Scientist: The surface this nanobody covers on the glycine cleavage system H protein combines acidic side chains, exposed strands and hydrophobic patches on helices.

The target sequence is: MSQVLPDLLYTKEHEWVKVLSDNLVRIGITDFAQAQLGDIVFVELPQEGANVTADESIGSVESVKTVSDIFCPVNGVVKSVNKTLETSPEVANTNPYEDGWLAEVEVSVPEALKELLTAEQYQAFTDGE

The starting binder is: EVQLLESGGGLVQPGGSLRLSCAASGFTFYLYAMSWVRQAPGKGPEWVSGIRGSGRHTYYADSVKGRFTISRDNSKNTLYLQMNSLRAEDTAVYYCARHKDVMQVDPDDIAYRGQGTLVTVSS

Backbone model:
Amino acid sequence: MSQVLPDLLYTKEHEWVKVLSDNLVRIGITDFAQAQLGDIVFVELPQEGANVTADESIGSVESVKTVSDIFCPVNGVVKSVNKTLETSPEVANTNPYEDGWLAEVEVSVPEALKELLTAEQYQAFTDGE
Amino acid sequence: EVQLLESGGGLVQPGGSLRLSCAASGFTFYLYAMSWVRQAPGKGPEWVSGIRGSGRHTYYADSVKGRFTISRDNSKNTLYLQMNSLRAEDTAVYYCARHKDVMQVDPDDIAYRGQGTLVTVSS
């Protein structure tokens, strides 16, 4: 049973979104995603300052068994990335919602966050509801 | 049990089009990545196209990019392959396939496939 945190927003591509301020969000992969991927050995992070478009690839996660695209949940500009993952990618497995975050993005249209899944909706989605 | 039932194959002339369908049952369809795999006479299996469970992200082998379109209707538990501008080398048995993993459409990650539907491209 994978963990779903109640105060985050989610996508059907198994990304989470934490609202840090009016127009700044933090993104990562869910506990469900890290469990499906297995041991993560490399994370390709976006460039700070890059423009990003919702539903387009901004990077990737490589595990011992596969490589998966990371799709951005929002339109915006990358403000920072979690450089710890460059040396310790396994943190995305062990602490996906905290130390395992991937990027922080300044959102161009904050109202678009309303289209993301609530924790309840994401839980139902992964449970097969 | 997982069931995958392909249909829509047939004989078509070069430059023609076909739409393949795959009816899925026995699993929560929208969670799993799906693929089309084909096998031409005397050759090994070739991955053609894949789609993530959401239907929002699709992947294609170079040999079919721009000609084939994979899609799915999660409300009908159905996978599709629209094949346009068909060529003789597209002649094969086409299989609907479900991946083990919900996150990736890796050709080596196929867990189940159907019995296939034959597509023959010939004048």
């Amino acid at each position: 049973m994978s963990q779903v945190l109640p105060d985050l927003l989610y996508t059907k591509e198994h990304e989470w979104v934490k609202v840090l301020s009016d127009n700044l969000v933090r993104i990562g992969i869910t506990d469900f995603a890290q469990a499906q991927l297995g041991d993560i050995v490399f994370v390709e992070l976006p460039q700070e300052g890059a423009n990003v478009t919702a539903d387009e690839s901004i990077g990737s996660v490589e595990s011992v068994k596969t490589v998966s695209d990371i799709f951005c949940p929002v339109n915006g500009v990358v403000k920072s990335v979690n450089k710890t993952l460059e040396t310790s990618p396994e943190v995305a497995n062990t602490n996906p919602y905290e130390d395992g975050w991937l990027a922080e993005v300044e959102v161009s249209v904050p109202e678009a966050l309303k289209e993301l899944l609530t924790a309840e909706q994401y839980q139902a989605f992964t449970d097969g509801e | 049990e997982v069931q995958l039932l392909e249909s829509g194959g047939g004989l078509v002339q070069p430059g023609g089009s076909l739409r393949l369908s795959c009816a899925a049952s026995g699993f929560t369809f929208y969670l799993y990545a799906m693929s089309w795999v084909r096998q031409a006479p005397g050759k090994g299996p070739e991955w053609v196209s894949g789609i993530r469970g959401s239907g929002r992200h699709t992947y294609y082998a170079d040999s079919v990019k721009g000609r084939f379109t994979i899609s799915r209707d999660n409300s009908k538990n159905t996978l599709y392959l629209q094949m346009n501008s068909l060529r003789a080398e597209d002649t094969a048995v086409y299989y609907c396939a479900r991946h083990k993993d919900v996150m990736q459409v890796d050709p080596d990650d196929i867990a189940y496939r159907g019995q296939g539907t034959l597509v023959t491209v010939s004048s």

Colleague: All structures and changes in binding here are computed predictions, not measurements. Numbering runs sequentially along each chain, without an antibody scheme. Each candidate is made from, and compared with, the parent sequence, meaning the best design so far.

Scientist: In the binder's CDR1 loop, Thr28 grazes target Gly128 and Leu31 rests on target Phe125. Is Thr28→Ser + Leu31→Ser predicted to bind more strongly?

Colleague: No, it is predicted to bind more weakly, and no reliable bound arrangement emerges. Losing leucine's hydrophobic contact may be responsible, but the two substitutions cannot be separated.

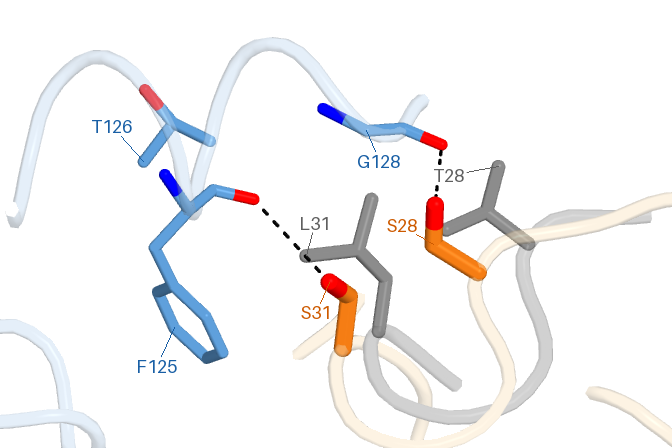
Thr28→Ser + Leu31→Ser near target Phe125, Thr126 and Gly128, with old side chains gray, new ones orange and target residues blue. Here and below, any dashes link polar atoms that lie close in one sampled model; the discussion ignores those that don't recur across predictions.

Scientist: In CDR2, His57 lies against target Glu13, Asp55 and Phe71. How does His57→Asn compare with the parent sequence?

Colleague: It probably underperforms, and its placement is uncertain. Asparagine stays polar but lacks the flat ring that presumably fits between those acids and the phenylalanine.

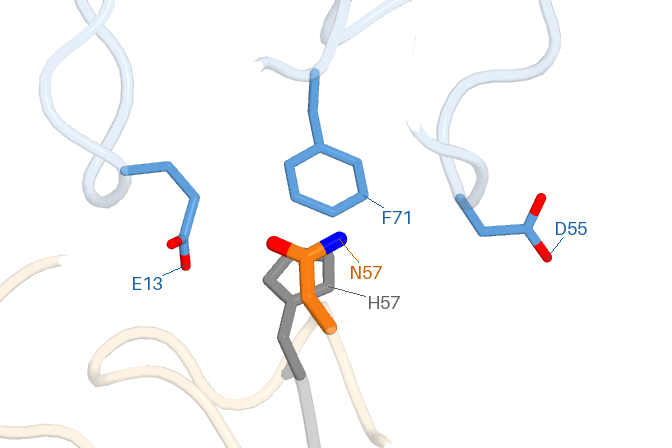
His57→Asn beside target Glu13, Asp55 and Phe71.

Scientist: Binder Tyr59 hydrogen-bonds to target Asp69. True or false: Tyr59→Asn makes a weaker binder.

Colleague: True, as predicted, with no dependable picture of its contacts. Asparagine can donate a hydrogen bond, but may be too short to reach that carboxylate.

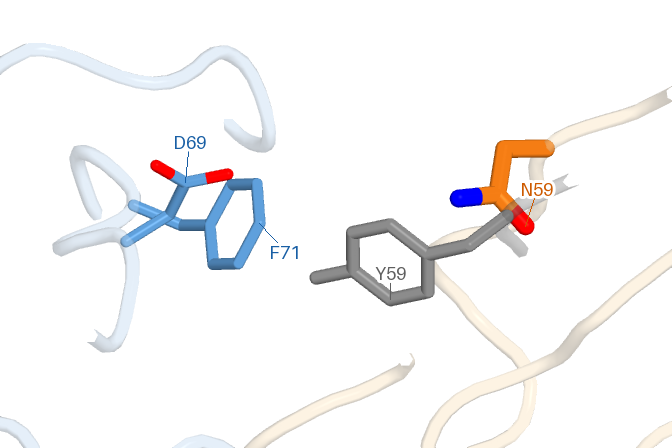
Tyr59→Asn beside target Asp69 and Phe71.

Scientist: In CDR3, Asp101 forms a salt bridge with target Lys65. Does Asp101→Leu sacrifice binding strength?

Colleague: Yes, predicted strength falls, and the binder has no clear placement. Leucine cannot pair with lysine, though the trouble could equally be a bulkier, greasy side chain where a small polar one fits.

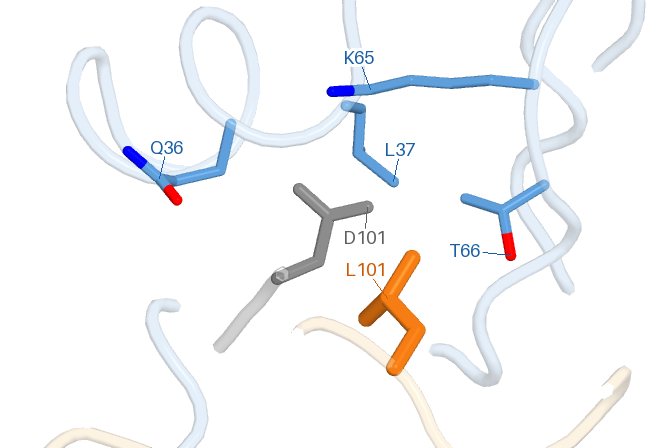
Asp101→Leu, laid onto the parent's pose, near target Gln36, Leu37, Lys65 and Thr66.

Scientist: Binder Tyr30 contacts target Phe125 and Gly128 and hydrogen-bonds to the backbone of Gly128 and Glu129, while binder Gln104 touches target Thr66. What does Tyr30→Leu + Gln104→Trp do to the complex?

Colleague: It is predicted to weaken it, leaving the contacts unresolved. Leucine lacks tyrosine's ring and hydroxyl, and tryptophan may crowd the target strand. Either could be to blame.

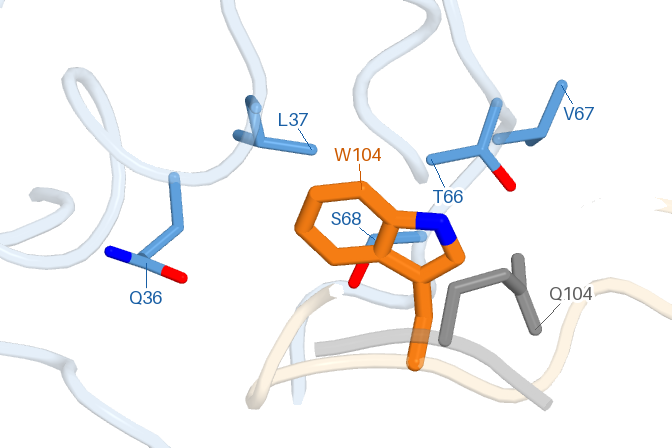
Gln104→Trp near target Gln36, Leu37, Thr66 and Ser68.

Scientist: In CDR2, Arg52 makes a salt bridge with target Glu13, hydrogen-bonds to its backbone and to Ser68, and leans on Phe71. Is Arg52→Val predicted to bind more strongly?

Colleague: No, weaker binding is expected, without a trustworthy pose. Short, neutral valine probably supplies neither the reach nor the charge for that network.

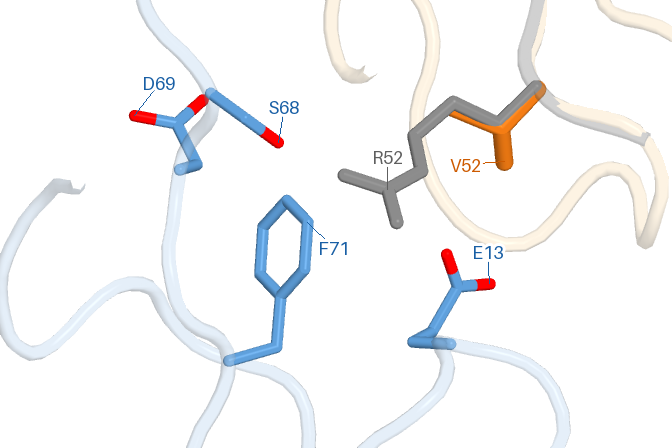
Arg52→Val, laid onto the parent's pose, near target Glu13, Ser68, Asp69 and Phe71.

Scientist: In the same loop, Arg56 forms a salt bridge with target Asp55. How does Arg56→Phe fare against the parent sequence?

Colleague: It probably does worse, and how it would sit is unclear. An uncharged aromatic ring seems a poor partner for this acidic patch.

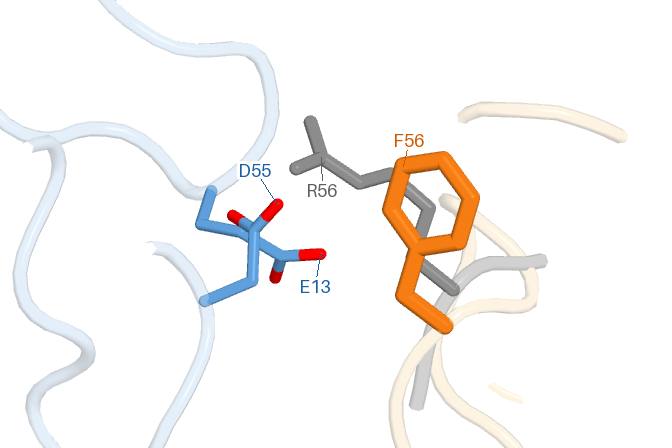
Arg56→Phe beside target Glu13 and Asp55.

Scientist: Back to binder Arg52, which engages target Glu13, Ser68 and Phe71. True or false: Arg52→His weakens binding.

Colleague: True, modelled binding weakens, with no settled arrangement. Histidine is shorter and mostly neutral, so polarity alone apparently cannot replace arginine's long, charged side chain.

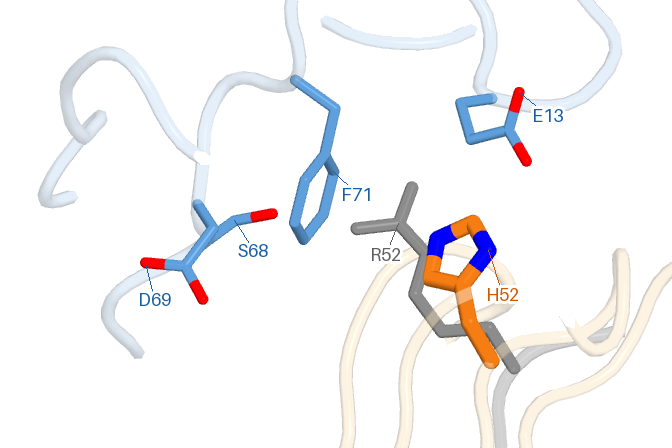
Arg52→His beside target Glu13, Ser68, Asp69 and Phe71.

Scientist: Binder Tyr30 meets target Phe125, Gly128 and Glu129, and binder His57 meets target Glu13, Asp55 and Phe71. Does Tyr30→Phe + His57→Ala sacrifice strength?

Colleague: Yes, the prediction is weaker, and the new contacts are uncertain. Phenylalanine drops the hydrogen-bonding hydroxyl and alanine drops the histidine ring. The latter might suffice, given His57→Asn, but neither is isolated here.

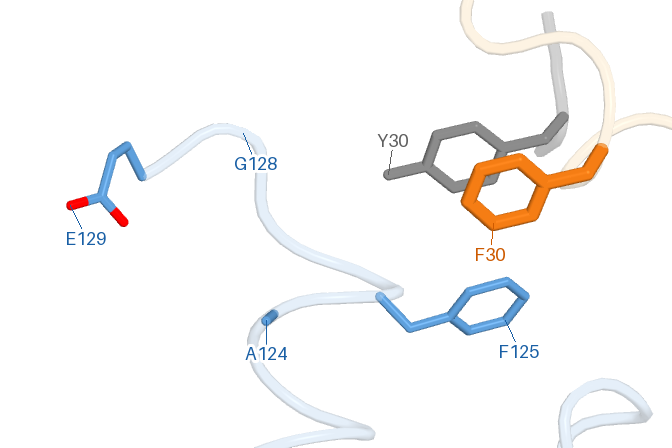
Tyr30→Phe near target Ala124, Phe125, Gly128 and Glu129.

Scientist: Ser54 in CDR2 hydrogen-bonds to target Glu13, and Asp106 in CDR3 only brushes target Lys65 and Thr66. What does Ser54→Thr + Asp106→Ser do to the complex?

Colleague: It is predicted to strengthen it greatly, and both substitutions carry forward. Thr54 keeps the hydrogen bond and adds packing against target Lys12 and Glu13, while Ser106 remains peripheral. Binder Arg56 now presses on target Asp55, and binder Met103 on target Gln36, although the backbone hydrogen bonds linking Arg52 to target Glu13 and Met103 to target Ser68 disappear. Threonine's extra methyl plausibly improves the fit, but the credit belongs to the pair.

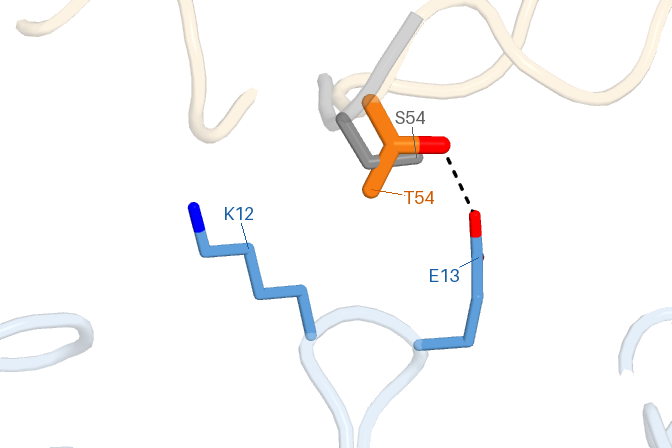
Ser54→Thr beside target Lys12 and Glu13.

Scientist: Gln104 in CDR3 rests against target Thr66. Is Gln104→Ser predicted to bind more strongly?

Colleague: Yes, stronger binding is predicted, making this the parent sequence. Ser104 both touches and hydrogen-bonds to Thr66. Binder Met103 regains its backbone bond to target Ser68 while leaving Gln36, and binder Leu31 reaches target Thr126. A small hydroxyl side chain may let the loop settle against the strand. Binder Asp101 loses its salt bridge to target Lys65, so that pairing looks dispensable.

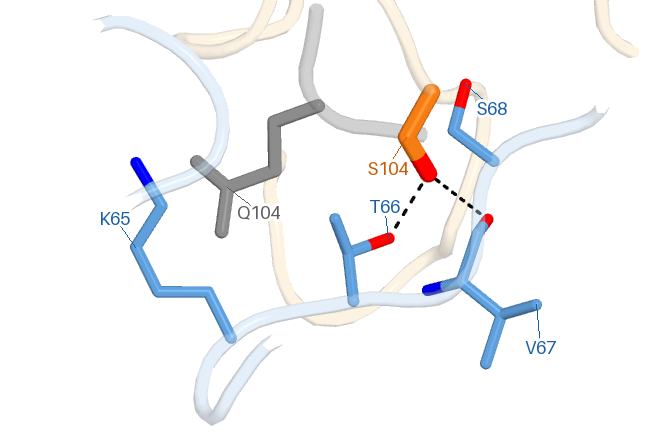
Gln104→Ser beside target Lys65, Thr66, Val67 and Ser68.

Scientist: The binder's Ala33, in CDR1, has no consistent contact with the target. How does Ala33→Pro compare with the parent sequence?

Colleague: It probably outperforms it, and is kept. Proline makes no consistent contact either. Elsewhere, binder Arg52 recovers its bond to the target Glu13 backbone, Asp101 meets target Leu37, and Val102 meets target His14. Meanwhile, binder Arg52 and Ser104 lose their hydrogen bonds to target Ser68 and Thr66, respectively, and Met103 leaves target His14. These exchanges do not clearly explain the gain; proline may stiffen the loop in a useful shape.

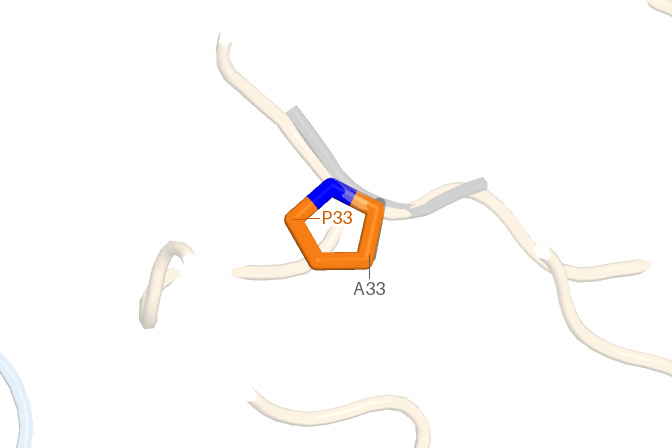
Ala33→Pro in the binder, with no target residue close enough to draw.

Scientist: Binder His57 sits against target Glu13, Asp55 and Phe71, now hydrogen-bonding to Asp55. Binder Met103 contacts target Ala33 and Leu37, with its backbone bonded to Ser68. True or false: His57→Arg + Met103→Phe weakens binding.

Colleague: True, predicted binding is far weaker, and no convincing pose remains. Arginine may be too long for histidine's niche, or rigid phenylalanine may fit badly where methionine can bend.

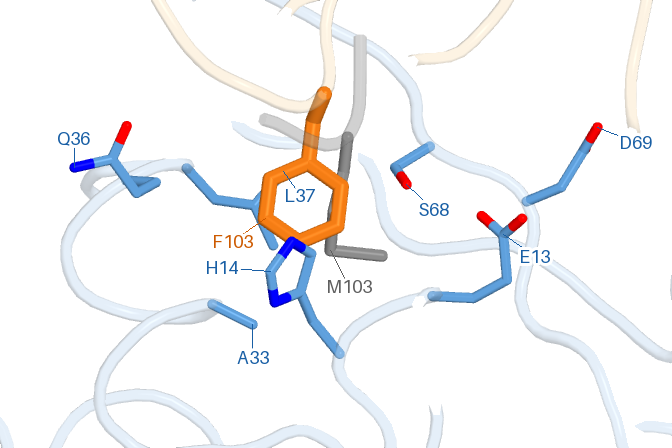
Met103→Phe near target His14, Ala33, Gln36, Leu37 and Ser68.

Scientist: Binder Leu31 covers target Phe125 and Thr126, and binder His57 nestles among target Glu13, Asp55 and Phe71. Does Leu31→Arg + His57→Ser sacrifice strength?

Colleague: Yes, a large loss is predicted, and the contacts cannot be assigned reliably. Placing a charge on a hydrophobic patch and removing the histidine ring could each contribute.

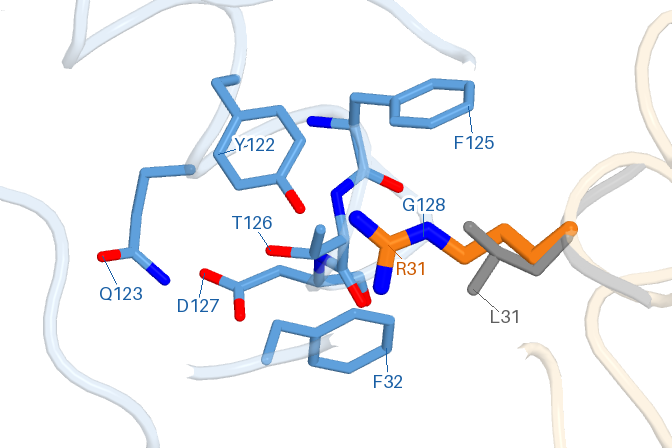
Leu31→Arg, laid onto the parent's pose, near target Phe32, Phe125, Thr126 and Asp127.

Scientist: With binder Leu31 on target Phe125 and Thr126, and binder Ser104 on target Thr66, what does Leu31→Lys + Ser104→Thr do to the complex?

Colleague: It weakens it greatly in the prediction. Lys31 hydrogen-bonds to the backbone of target Phe125 and Thr126 and lies along Thr126, Gly128 and Glu129. Thr104 touches target Thr66 and bonds to it and the Val67 backbone. However, position 31 no longer packs against Phe125, and binder Tyr30 and Arg52 lose their bonds to the target backbone. The new polar contacts may not repay those losses, though neither substitution can be blamed alone.

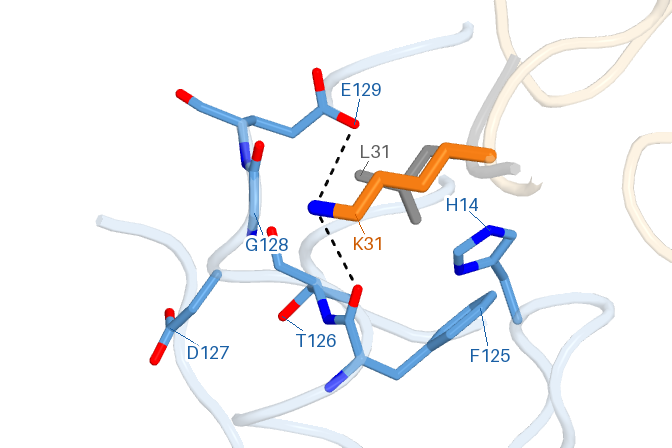
Leu31→Lys near target Phe125, Thr126, Gly128 and Glu129.

Scientist: Binder Tyr59 now both touches and hydrogen-bonds to target Asp69. Is Tyr59→Thr predicted to bind more strongly?

Colleague: No, it is expected to bind far more weakly. Thr59 has no lasting target contact, and binder Asp101 comes away from target Gln36. As with asparagine, a polar group seems of little use here without tyrosine's reach.

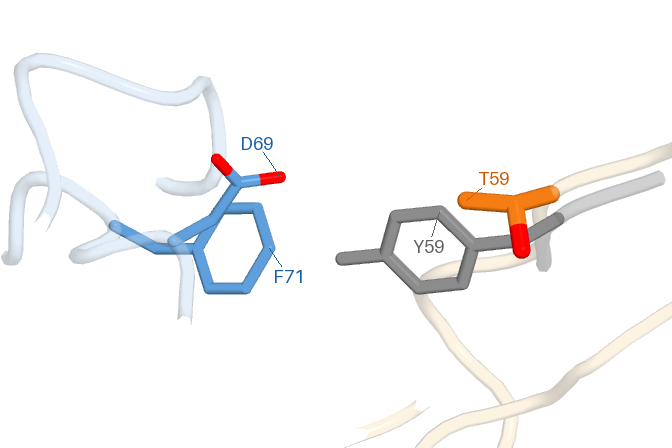
Tyr59→Thr beside target Asp69 and Phe71.

Scientist: Binder Asp101 lies against target Gln36 and Leu37. How does Asp101→Ser compare with the parent sequence?

Colleague: It probably matches it, so aspartate stays. Serine keeps those contacts, binder Tyr32 gains packing and a hydrogen bond with target Glu129, and binder Val102 reaches target Ala33. This suggests that small size and polarity matter more here than charge, although leucine's result comes from a different parent.

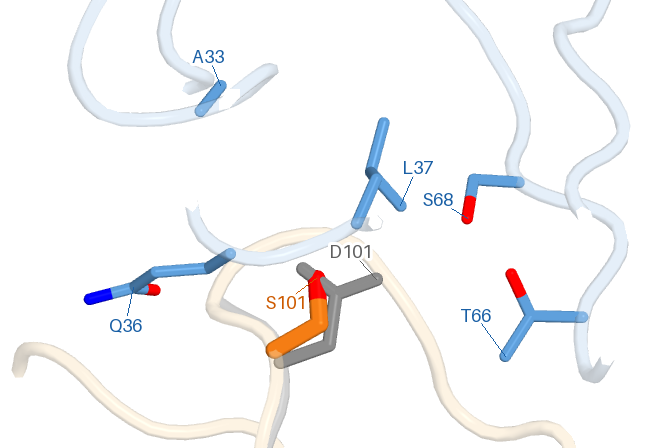
Asp101→Ser near target Ala33, Gln36, Leu37 and Thr66.

Scientist: Binder Arg56 now forms salt bridges with target Glu13 and Asp55 and rests on the latter. True or false: Arg56→Val weakens binding.

Colleague: True, computed binding is weaker. Valine only skims Glu13, and binder His57 loses its hydrogen bond to target Asp55. Together with phenylalanine's result, this points to a need for a long, positive side chain.

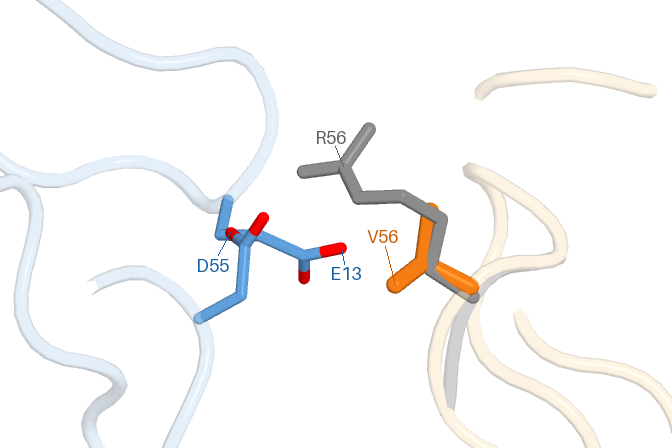
Arg56→Val beside target Glu13 and Asp55.

Scientist: Which candidate ranks best overall?

Colleague: The one carrying Ala33→Pro + Ser54→Thr + Gln104→Ser + Asp106→Ser. It is predicted to bind far better than the start, with a confidently modelled interface.

Its sequence is: EVQLLESGGGLVQPGGSLRLSCAASGFTFYLYPMSWVRQAPGKGPEWVSGIRGTGRHTYYADSVKGRFTISRDNSKNTLYLQMNSLRAEDTAVYYCARHKDVMSVSPDDIAYRGQGTLVTVSS

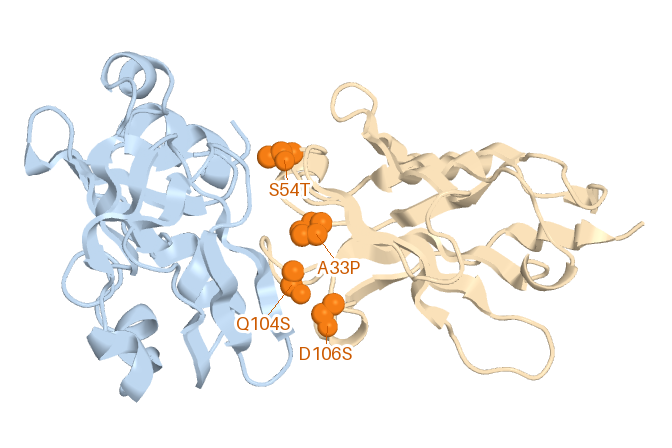
The whole final complex, with the target pale blue, the binder pale orange and side chains that differ from the start as orange spheres.

Scientist: What does this target want from a binder?

Colleague: The predictions favor a CDR2 matched to target Glu13, Asp55, Asp69 and Phe71: long, positive arginines at 52 and 56, a histidine ring at 57 and tyrosine's reach at 59. Threonine at 54 is favored together with serine at 106.

In CDR1, they favor proline at 33, with aromatic Tyr30 and hydrophobic Leu31 against target Phe125. In CDR3, they favor small polar residues at 101 and 104, while Val102 and Met103 cover the target helix from Phe32 to Leu37. The case for binder Tyr30, Leu31 and Met103 rests on paired substitutions, and that for Val102 on contacts alone.

They argue against shortening CDR2's long side chains or removing its positive charges, against leucine at 101 and, more tentatively, against a charge at 31 or bulky aromatics at 103 and 104.